Client: The target is RNA polymerase subunit sigma-24 from Actinomycetes: MTPVPRQAGIVRDFKVALEAGDVEALVSLLDPGVTAIADGGGQVSTTLRPIEGAERGARSLLLLQDRLKDLTILERTINGQPGLIAQQDGVTVSVYAFEVAGDRITRIWAVRNPEKLRPWTTG

The starting antibody Fv is: VH: EVQLVQSGAEVKKPGASVKVSCKASGYTFTSYDIHWVRQAPGQGLEWIGGIYIKIGIPFYRRKFQGRVTMTADTSTSTVYMELSSLRSEDTAVYYCARFETKKGKHDYWGQGTLVTVSS VL: DVQVTQSPSSLSASVGDRVTITCRSSESLLDDLGDNTLSWYLHKPGKAPQLLIYEADKLESGVPDRFSGSGSGTDFTLTISSLQPEDFATYYCQQTTKFPLTFGQGTKVEIK

A model of the two together, with the target as the first chain:
């Protein structure tokens, strides 16, 4: 189990890499066997099946972000753990939640759909 | 052994709400998701929605949006589905089912909860 | 929404018969990894549904090997090689490729 302060650091590094569009930095934070669920209205985000692998995960998350313009990404607690939210014009449009083991991210949930986010953004 | 045990049958009047529980055991609760499926008399199976257990975020079929709420309590390994503004066509057996997202399968199911909506 | 349609709606057969049920999807269920996220379930009155086949052709653990699945893309088949008395049930296909998850309308198998 990764301590909360170390997990927060990893999540912050993920935020920076995501904002920079830096595939290599994102891959370096991800376990080779990482799984990512990207829930939302886009091509990649309309499927249930998790994206497997650090390279595919990183590229898919960047594609998802690129489809939303003018995002502000903020560090927030999601279900008791360090995570991220993305806001467009002050409205939360995405939540990123993470599972971390050691120094690497092992599971990612990238959830878009404001109605799906209500319990998280009010807590 | 994996088990999903649901709360008992309910009889409700139109306009009321019902809350069905689904208690999971025999596996790591946060490693899988829980979906809800119902079957009205003489009808097929209908997917209602589910919840990403690890992160507590639900997702719903559009026809139920605004009337259904799904929550999870990780301390008791229990999922709840609440359906409000009940109508007679909501009479059905409601099932919770464990969902393995990688393989796209509902591998274990609760025993079902009959909800009857009548005047 | 992805629609899945089963054929036939019902059938009657004898113990020992080979039974074939088809499922057609309105959109391809083939993902970019080459897997089809289509499952088959057995459902008896008063009991929970039981998973038989996942990913179109993979047999769930503990399910007898008289059950098999085949197909890809839009056309799928469940086959029971030799019908047994306990196989009297309604069978459903389900796609889990895209939200919302959708079931076929069901095929009722009655034993003569």
């Amino acid at each position: 189990m990764t301590p909360v302060p170390r997990q927060a650091g990893i999540v912050r590094d993920f935020k920076v890499a995501l904002e920079a569009g830096d595939v290599e930095a994102l891959v370096s934070l991800l376990d080779p066997g990482v799984t990512a669920i990207a829930d939302g209205g886009g091509q990649v985000s309309t499927t249930l099946r998790p994206i497997e692998g650090a390279e595919r995960g990183a590229r898919s998350l960047l594609l998802l972000q690129d489809r939303l313009k003018d995002l502000t990404i903020l560090e927030r607690t999601i279900n008791g753990q360090p995570g991220l939210i993305a806001q467009q014009d002050g409205v939360t449009v995405s939540v990123y939640a993470f599972e971390v083991a050691g120094d690497r991210i092992t599971r990612i949930w990238a959830v878009r759909n404001p109605e799906k986010l209500r319990p998280w953004t009010t807590g | 052994e994996v088990q999903l045990v649901q709360s008992g049958a309910e009889v409700k009047k139109p306009g009321a709400s019902v809350k069905v529980s689904c208690k999971a055991s025999g596996y790591t609760f946060t490693s899988y998701d829980i979906h809800w499926v119902r079957q009205a008399p003489g009808q097929g199976l209908e997917w209602i929605g589910g919840i990403y257990i690890k992160i507590g975020i639900p997702f719903y079929r559009r026809k139920f949006q605004g009337r259904v709420t799904m929550t999870a309590d990780t301390s008791t390994s229990t999922v709840y589905m609440e359906l409000s503004s009940l109508r007679s066509e909501d009479t059905a057996v409601y099932y919770c089912a464990r969902f393995e997202t990688k393989k796209g399968k509902h591998d274990y199911w609760g025993q079902g909860t009959l909800v009857t909506v009548s005047s | 929404d992805v629609q899945v349609t089963q054929s036939p709606s019902s059938l009657s057969a004898s113990v020992g018969d080979r039974v074939t049920i088809t499922c057609r999807s309105s959109e391809s269920l083939l993902d970019d990894l080459g897997d089809n996220t289509l499952s088959w379930y057995l459902h008896k009155p008063g009991k929970a549904p039981q998973l038989l086949i996942y990913e179109a052709d993979k047999l769930e653990s503990g399910v007898p090997d008289r059950f098999s699945g085949s197909g890809s893309g839009t056309d799928f088949t469940l086959t029971i090689s030799s019908l047994q008395p306990e196989d009297f049930a309604t069978y459903y296909c389900q796609q889990t490729t895209k939200f919302p998850l959708t079931f076929g309308q069901g095929t009722k198998v009655e034993i003569k």

Consultant: All the structures and binding outcomes here are computational predictions, and none has been measured.

Client: Numbering each chain sequentially, how do you rate VH Ile57Leu as a change to the starting template?

Consultant: Most likely harmful to predicted binding, so the template stays. In CDR-H2, Ile57 rests against the target's Val111, Lys116 and Trp120. The mutant has no reliable modelled placement, so its contacts cannot explain the drop. Since leucine is the same size, I would suspect its different branching.

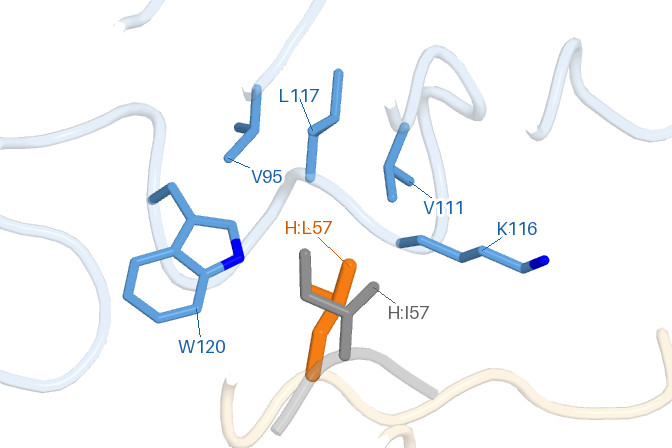
VH Ile57Leu near target Val111, Lys116 and Trp120, with the old side chain gray, the new one orange and target residues blue. Each close-up shows one of several predicted models, with close polar atoms joined by dashes; the description keeps to bonds found in a majority of the models.

Client: What would you expect from VH Ile55Val?

Consultant: Expect much weaker binding, and keep isoleucine. This CDR-H2 residue lies against Ala97 and Trp109 on the target's strands. Valine is only one carbon smaller, yet the mutant cannot be positioned with confidence. Perhaps that nonpolar patch needs isoleucine's full reach.

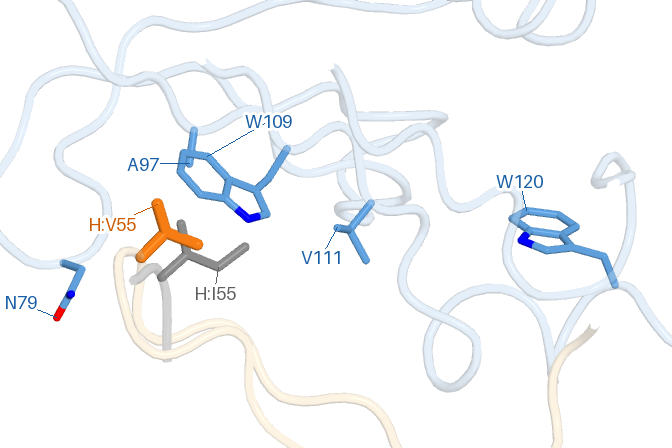
VH Ile55Val beside target Asn79, Ala97 and Trp109.

Client: Would swapping the template for the VH Gly104Val mutant improve our hit?

Consultant: Yes, a large predicted improvement, and it becomes the template. Glycine at this CDR-H3 position makes no consistent contact, whereas valine settles against Leu48 and Arg49 in a target loop. VH Thr101 loses its contact with target Pro50, but covering the leucine and the nonpolar stem of the arginine plausibly outweighs that.

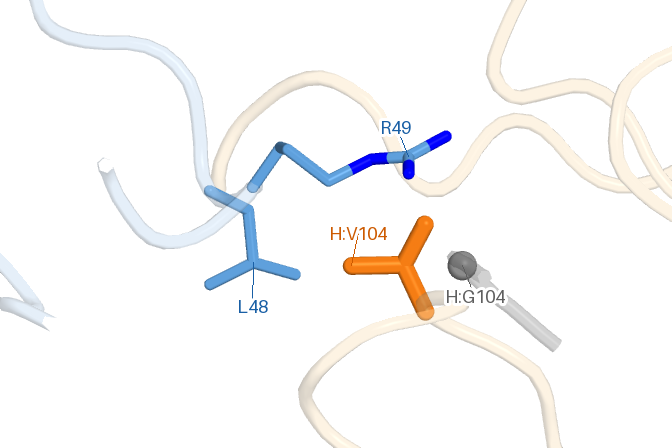
VH Gly104Val with target Leu48 and Arg49.

Client: Is the mutant combining VH Ile53Val and VL Thr97Leu predicted to be the better binder?

Consultant: Yes, predicted better, and both substitutions join the template. VH residue 53, in CDR-H2, only grazes target Asn79 in either form. VL residue 97, in CDR-L3, keeps its contact with target Thr47 and its backbone-to-backbone hydrogen bond with Leu48. Elsewhere, VH Ile57 picks up contact with target Val111 in this comparison. Such similar contacts leave the gain largely unexplained, and neither substitution can be credited alone.

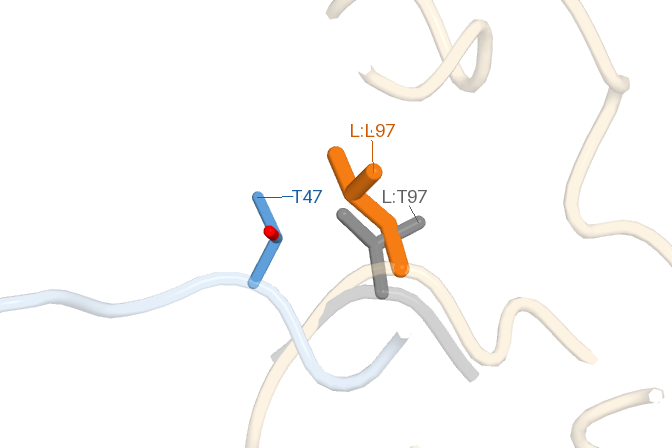
VL Thr97Leu next to target Thr47.

Client: Does VH Phe59Glu make the binder less effective?

Consultant: Yes, it is predicted to be less effective, so phenylalanine stays. Its ring, in CDR-H2, leans on target Lys116. Glutamate forms a salt bridge with that lysine, but also brings a negative charge close to target Asp39. Repulsion and the loss of the ring probably cost more than the bridge returns. A new charge has to suit all its neighbours.

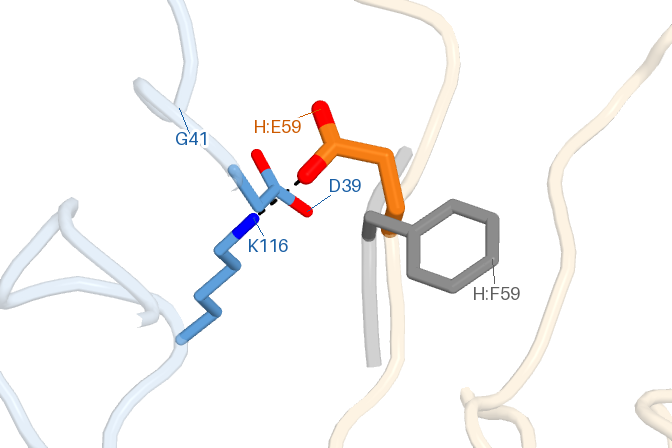
VH Phe59Glu with target Asp39, Gly41 and Lys116.

Client: How do you rate VH Ile57Leu on the current template?

Consultant: Most likely harmful to predicted binding here too, and it is not adopted. This time leucine is modelled against target Val111 and Trp120, the same partners isoleucine has, while VL Asp31 gains contact with target Thr47. Those contacts don't account for the loss, though two results in the same direction suggest that isoleucine's shape fits better.

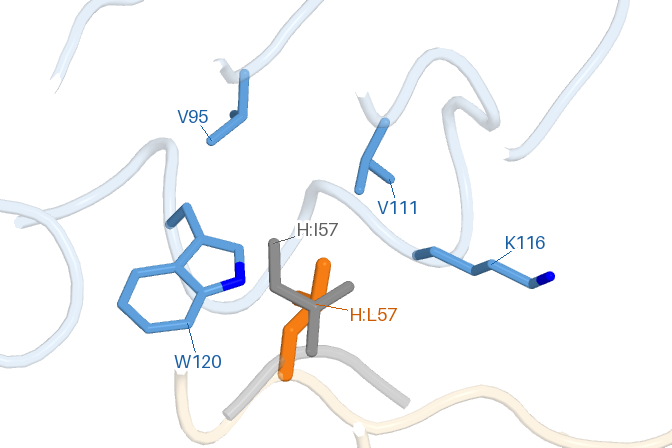
VH Ile57Leu among target Val95, Val111, Lys116 and Trp120.

Client: What would you expect if VH Ile55Phe were applied?

Consultant: Expect far weaker binding, so the template is unchanged. Isoleucine fits against target Ala97 and Trp109, while the phenylalanine mutant yields no trustworthy arrangement. With the smaller valine also faring badly, I infer a closely fitted site where being hydrophobic is not enough.

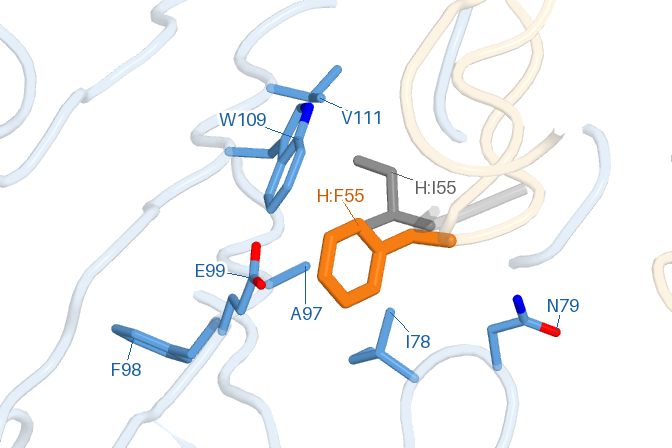
VH Ile55Phe with target Ile78, Asn79, Ala97 and Trp109.

Client: Would replacing the template with the VL Leu101Phe mutant improve things?

Consultant: No, it is a large predicted setback, and leucine stays. Either side chain reaches target Leu48 from CDR-L3, but with phenylalanine other contacts disappear: VH Val104 with target Leu48, VL Asp31's packing against target Arg49, and VL Leu97 with target Thr47. The bulkier ring may keep its own contact while displacing this target loop from its other partners.

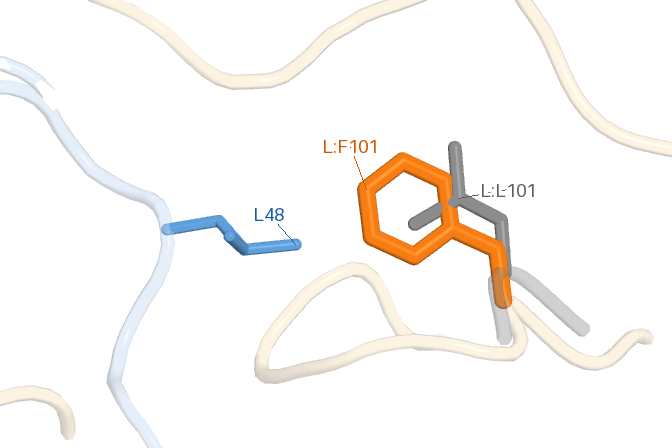
VL Leu101Phe beside target Leu48.

Client: Is VL Phe99Gln predicted to give the better binder?

Consultant: Yes, predicted better, and it is carried forward. Phenylalanine in CDR-L3 touches target Leu48, whereas glutamine hydrogen-bonds to target Asp39. A neutral amide is a good donor for a carboxylate. Leu48 still has other nonpolar partners, including VH Phe99 and VL Leu101, which may be why the ring can be spared.

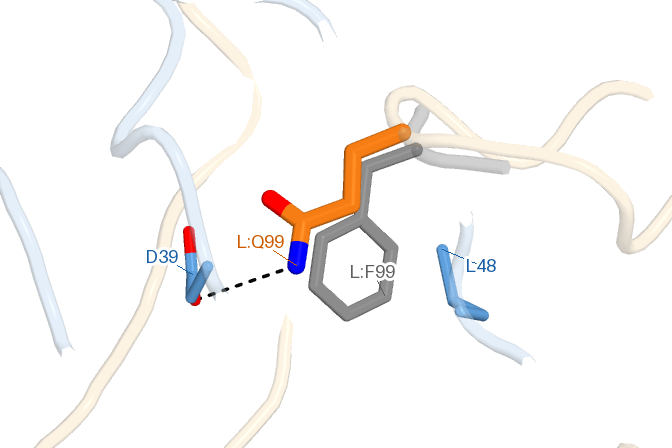
VL Phe99Gln with target Asp39 and Leu48.

Client: Does VH Lys102Arg render the binder less effective?

Consultant: No, it is predicted to be about equally effective, and the template keeps lysine. In CDR-H3, lysine lies along target Thr35 and Glu52 and makes a backbone hydrogen bond to Arg49. Arginine preserves that bond and exchanges the packing for a salt bridge with Glu52 and a hydrogen bond to the backbone of target Gly33. The trade seems even, perhaps because polar groups must give up water to pair.

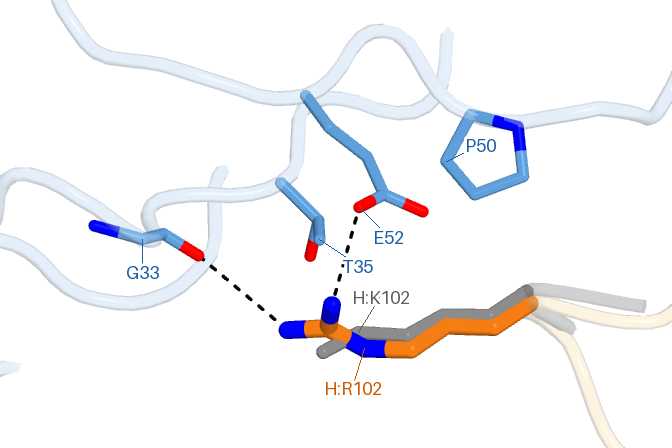
VH Lys102Arg near target Gly33, Thr35 and Glu52.

Client: How do you rate VH Lys54Phe together with VH Thr101Ile?

Consultant: Most likely neutral for predicted binding, so neither is kept. Residue 54 in CDR-H2 retains its backbone hydrogen bond to target Asn79 and still rests on Glu99 and Trp109. Residue 101 in CDR-H3 meets target Ile37 and Pro50 either way. VH Lys102 gains a salt bridge with target Glu52, but the more hydrophobic pair brings no evident net benefit.

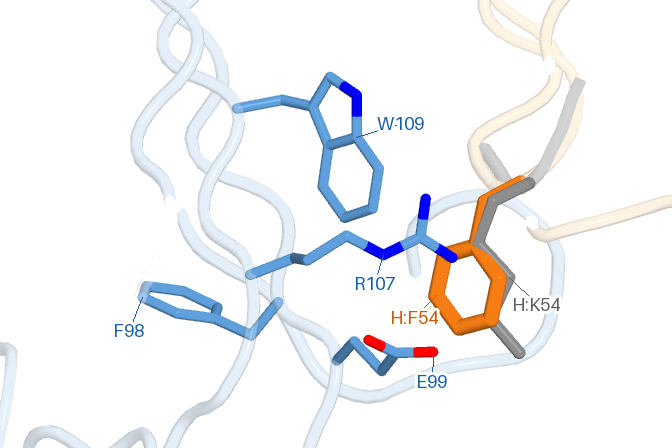
VH Lys54Phe in the double mutant, with target Glu99, Arg107 and Trp109.

Client: What would you expect from VH Lys54Phe alone?

Consultant: Expect roughly unchanged binding, with the template staying as it is. The contacts with target Asn79, Glu99 and Trp109 all persist. A backbone hydrogen bond needs no particular side chain, and lysine's long stem apparently packs about as well as a ring. This also suggests that VH Thr101Ile has little effect in the pair.

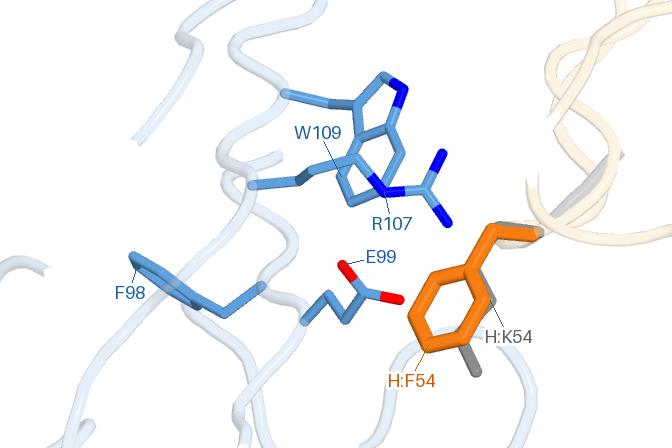
VH Lys54Phe alone, with target Glu99, Arg107 and Trp109.

Client: Would VH Ile55Phe improve our hit now that the template carries VL Gln99?

Consultant: No, it is again a large predicted setback, and isoleucine remains. Here Ile55 makes a backbone hydrogen bond to target Asn79 as well as nestling against Ala97 and Trp109. The mutant's placement is too uncertain to interpret, but the repeated result points to a local problem with the ring's fit.

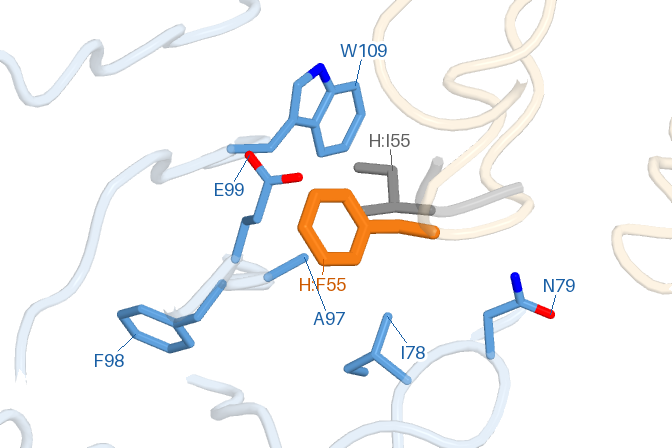
VH Ile55Phe near target Asn79, Ala97, Glu99 and Trp109.

Client: Is the VL Gln99Gly mutant predicted to be the better binder?

Consultant: No, predicted worse, so glutamine stays. Glycine gives up the hydrogen bond to target Asp39 and only brushes Ser45, Thr46 and Leu48. It may also loosen CDR-L3. Glutamine's advantage over both a large ring and no side chain suggests that its polar contact is useful in itself.

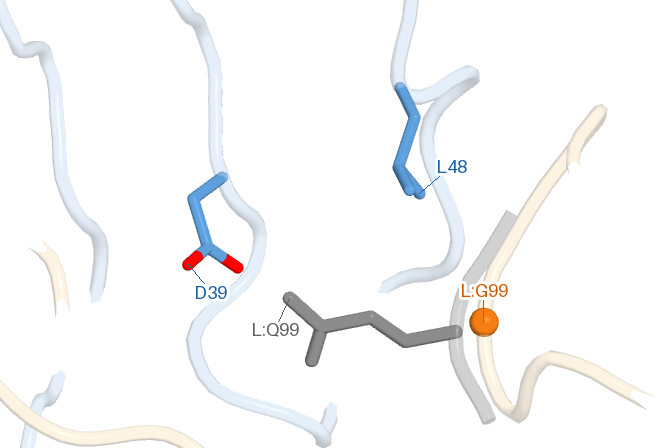
VL Gln99Gly with target Asp39 and Leu48.

Client: Which design ranks best overall?

Consultant: The template carrying VH Ile53Val, VH Gly104Val, VL Thr97Leu and VL Phe99Gln. It is predicted to bind far better than the start, and its interface is modelled with confidence. Its sequence is: VH: EVQLVQSGAEVKKPGASVKVSCKASGYTFTSYDIHWVRQAPGQGLEWIGGIYVKIGIPFYRRKFQGRVTMTADTSTSTVYMELSSLRSEDTAVYYCARFETKKVKHDYWGQGTLVTVSS VL: DVQVTQSPSSLSASVGDRVTITCRSSESLLDDLGDNTLSWYLHKPGKAPQLLIYEADKLESGVPDRFSGSGSGTDFTLTISSLQPEDFATYYCQQTLKQPLTFGQGTKVEIK

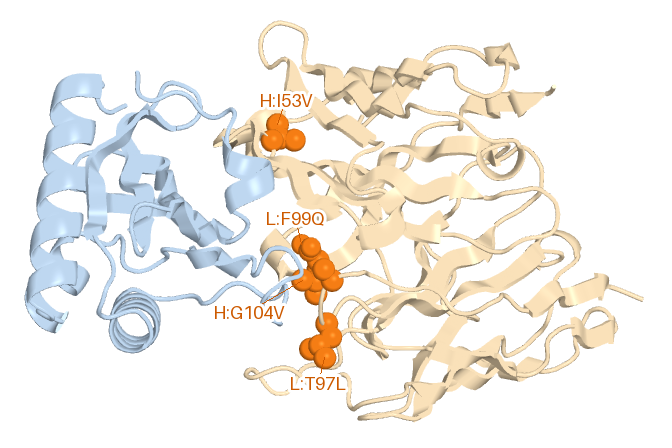
The whole final complex, with the target pale blue, the binder pale orange and side chains that differ from the start as orange spheres.

Client: What does this target want from a binder?

Consultant: The predictions favor close nonpolar packing in two places. One is the target loop from Thr47 to Arg49. Its Leu48 is surrounded by VH Phe99, VH Val104 and VL Leu101, and hydrogen-bonded by the backbone of VL Leu97. Valine is much preferred to glycine at VH 104, and leucine to phenylalanine at VL 101. Target Arg49 forms salt bridges with VL Asp31, Asp35 and Glu55, although no mutant tests those acids.

The other is the strand surface bearing target Ala97, Trp109 and Val111, met by VH Tyr52, Ile55 and Ile57. Isoleucine is favored at both 55 and 57, especially 55. Target Asp39 appears to suit neutral hydrogen-bond donors, here VH Tyr52 and VL Gln99.

VH 54, 101 and 102 tolerate the substitutions tried, without gain. The predictions argue against shrinking or enlarging VH Ile55, altering the branching at VH 57, adding bulk at VL 101, removing the amide at VL 99, or placing an acid at VH 59, close to target Asp39.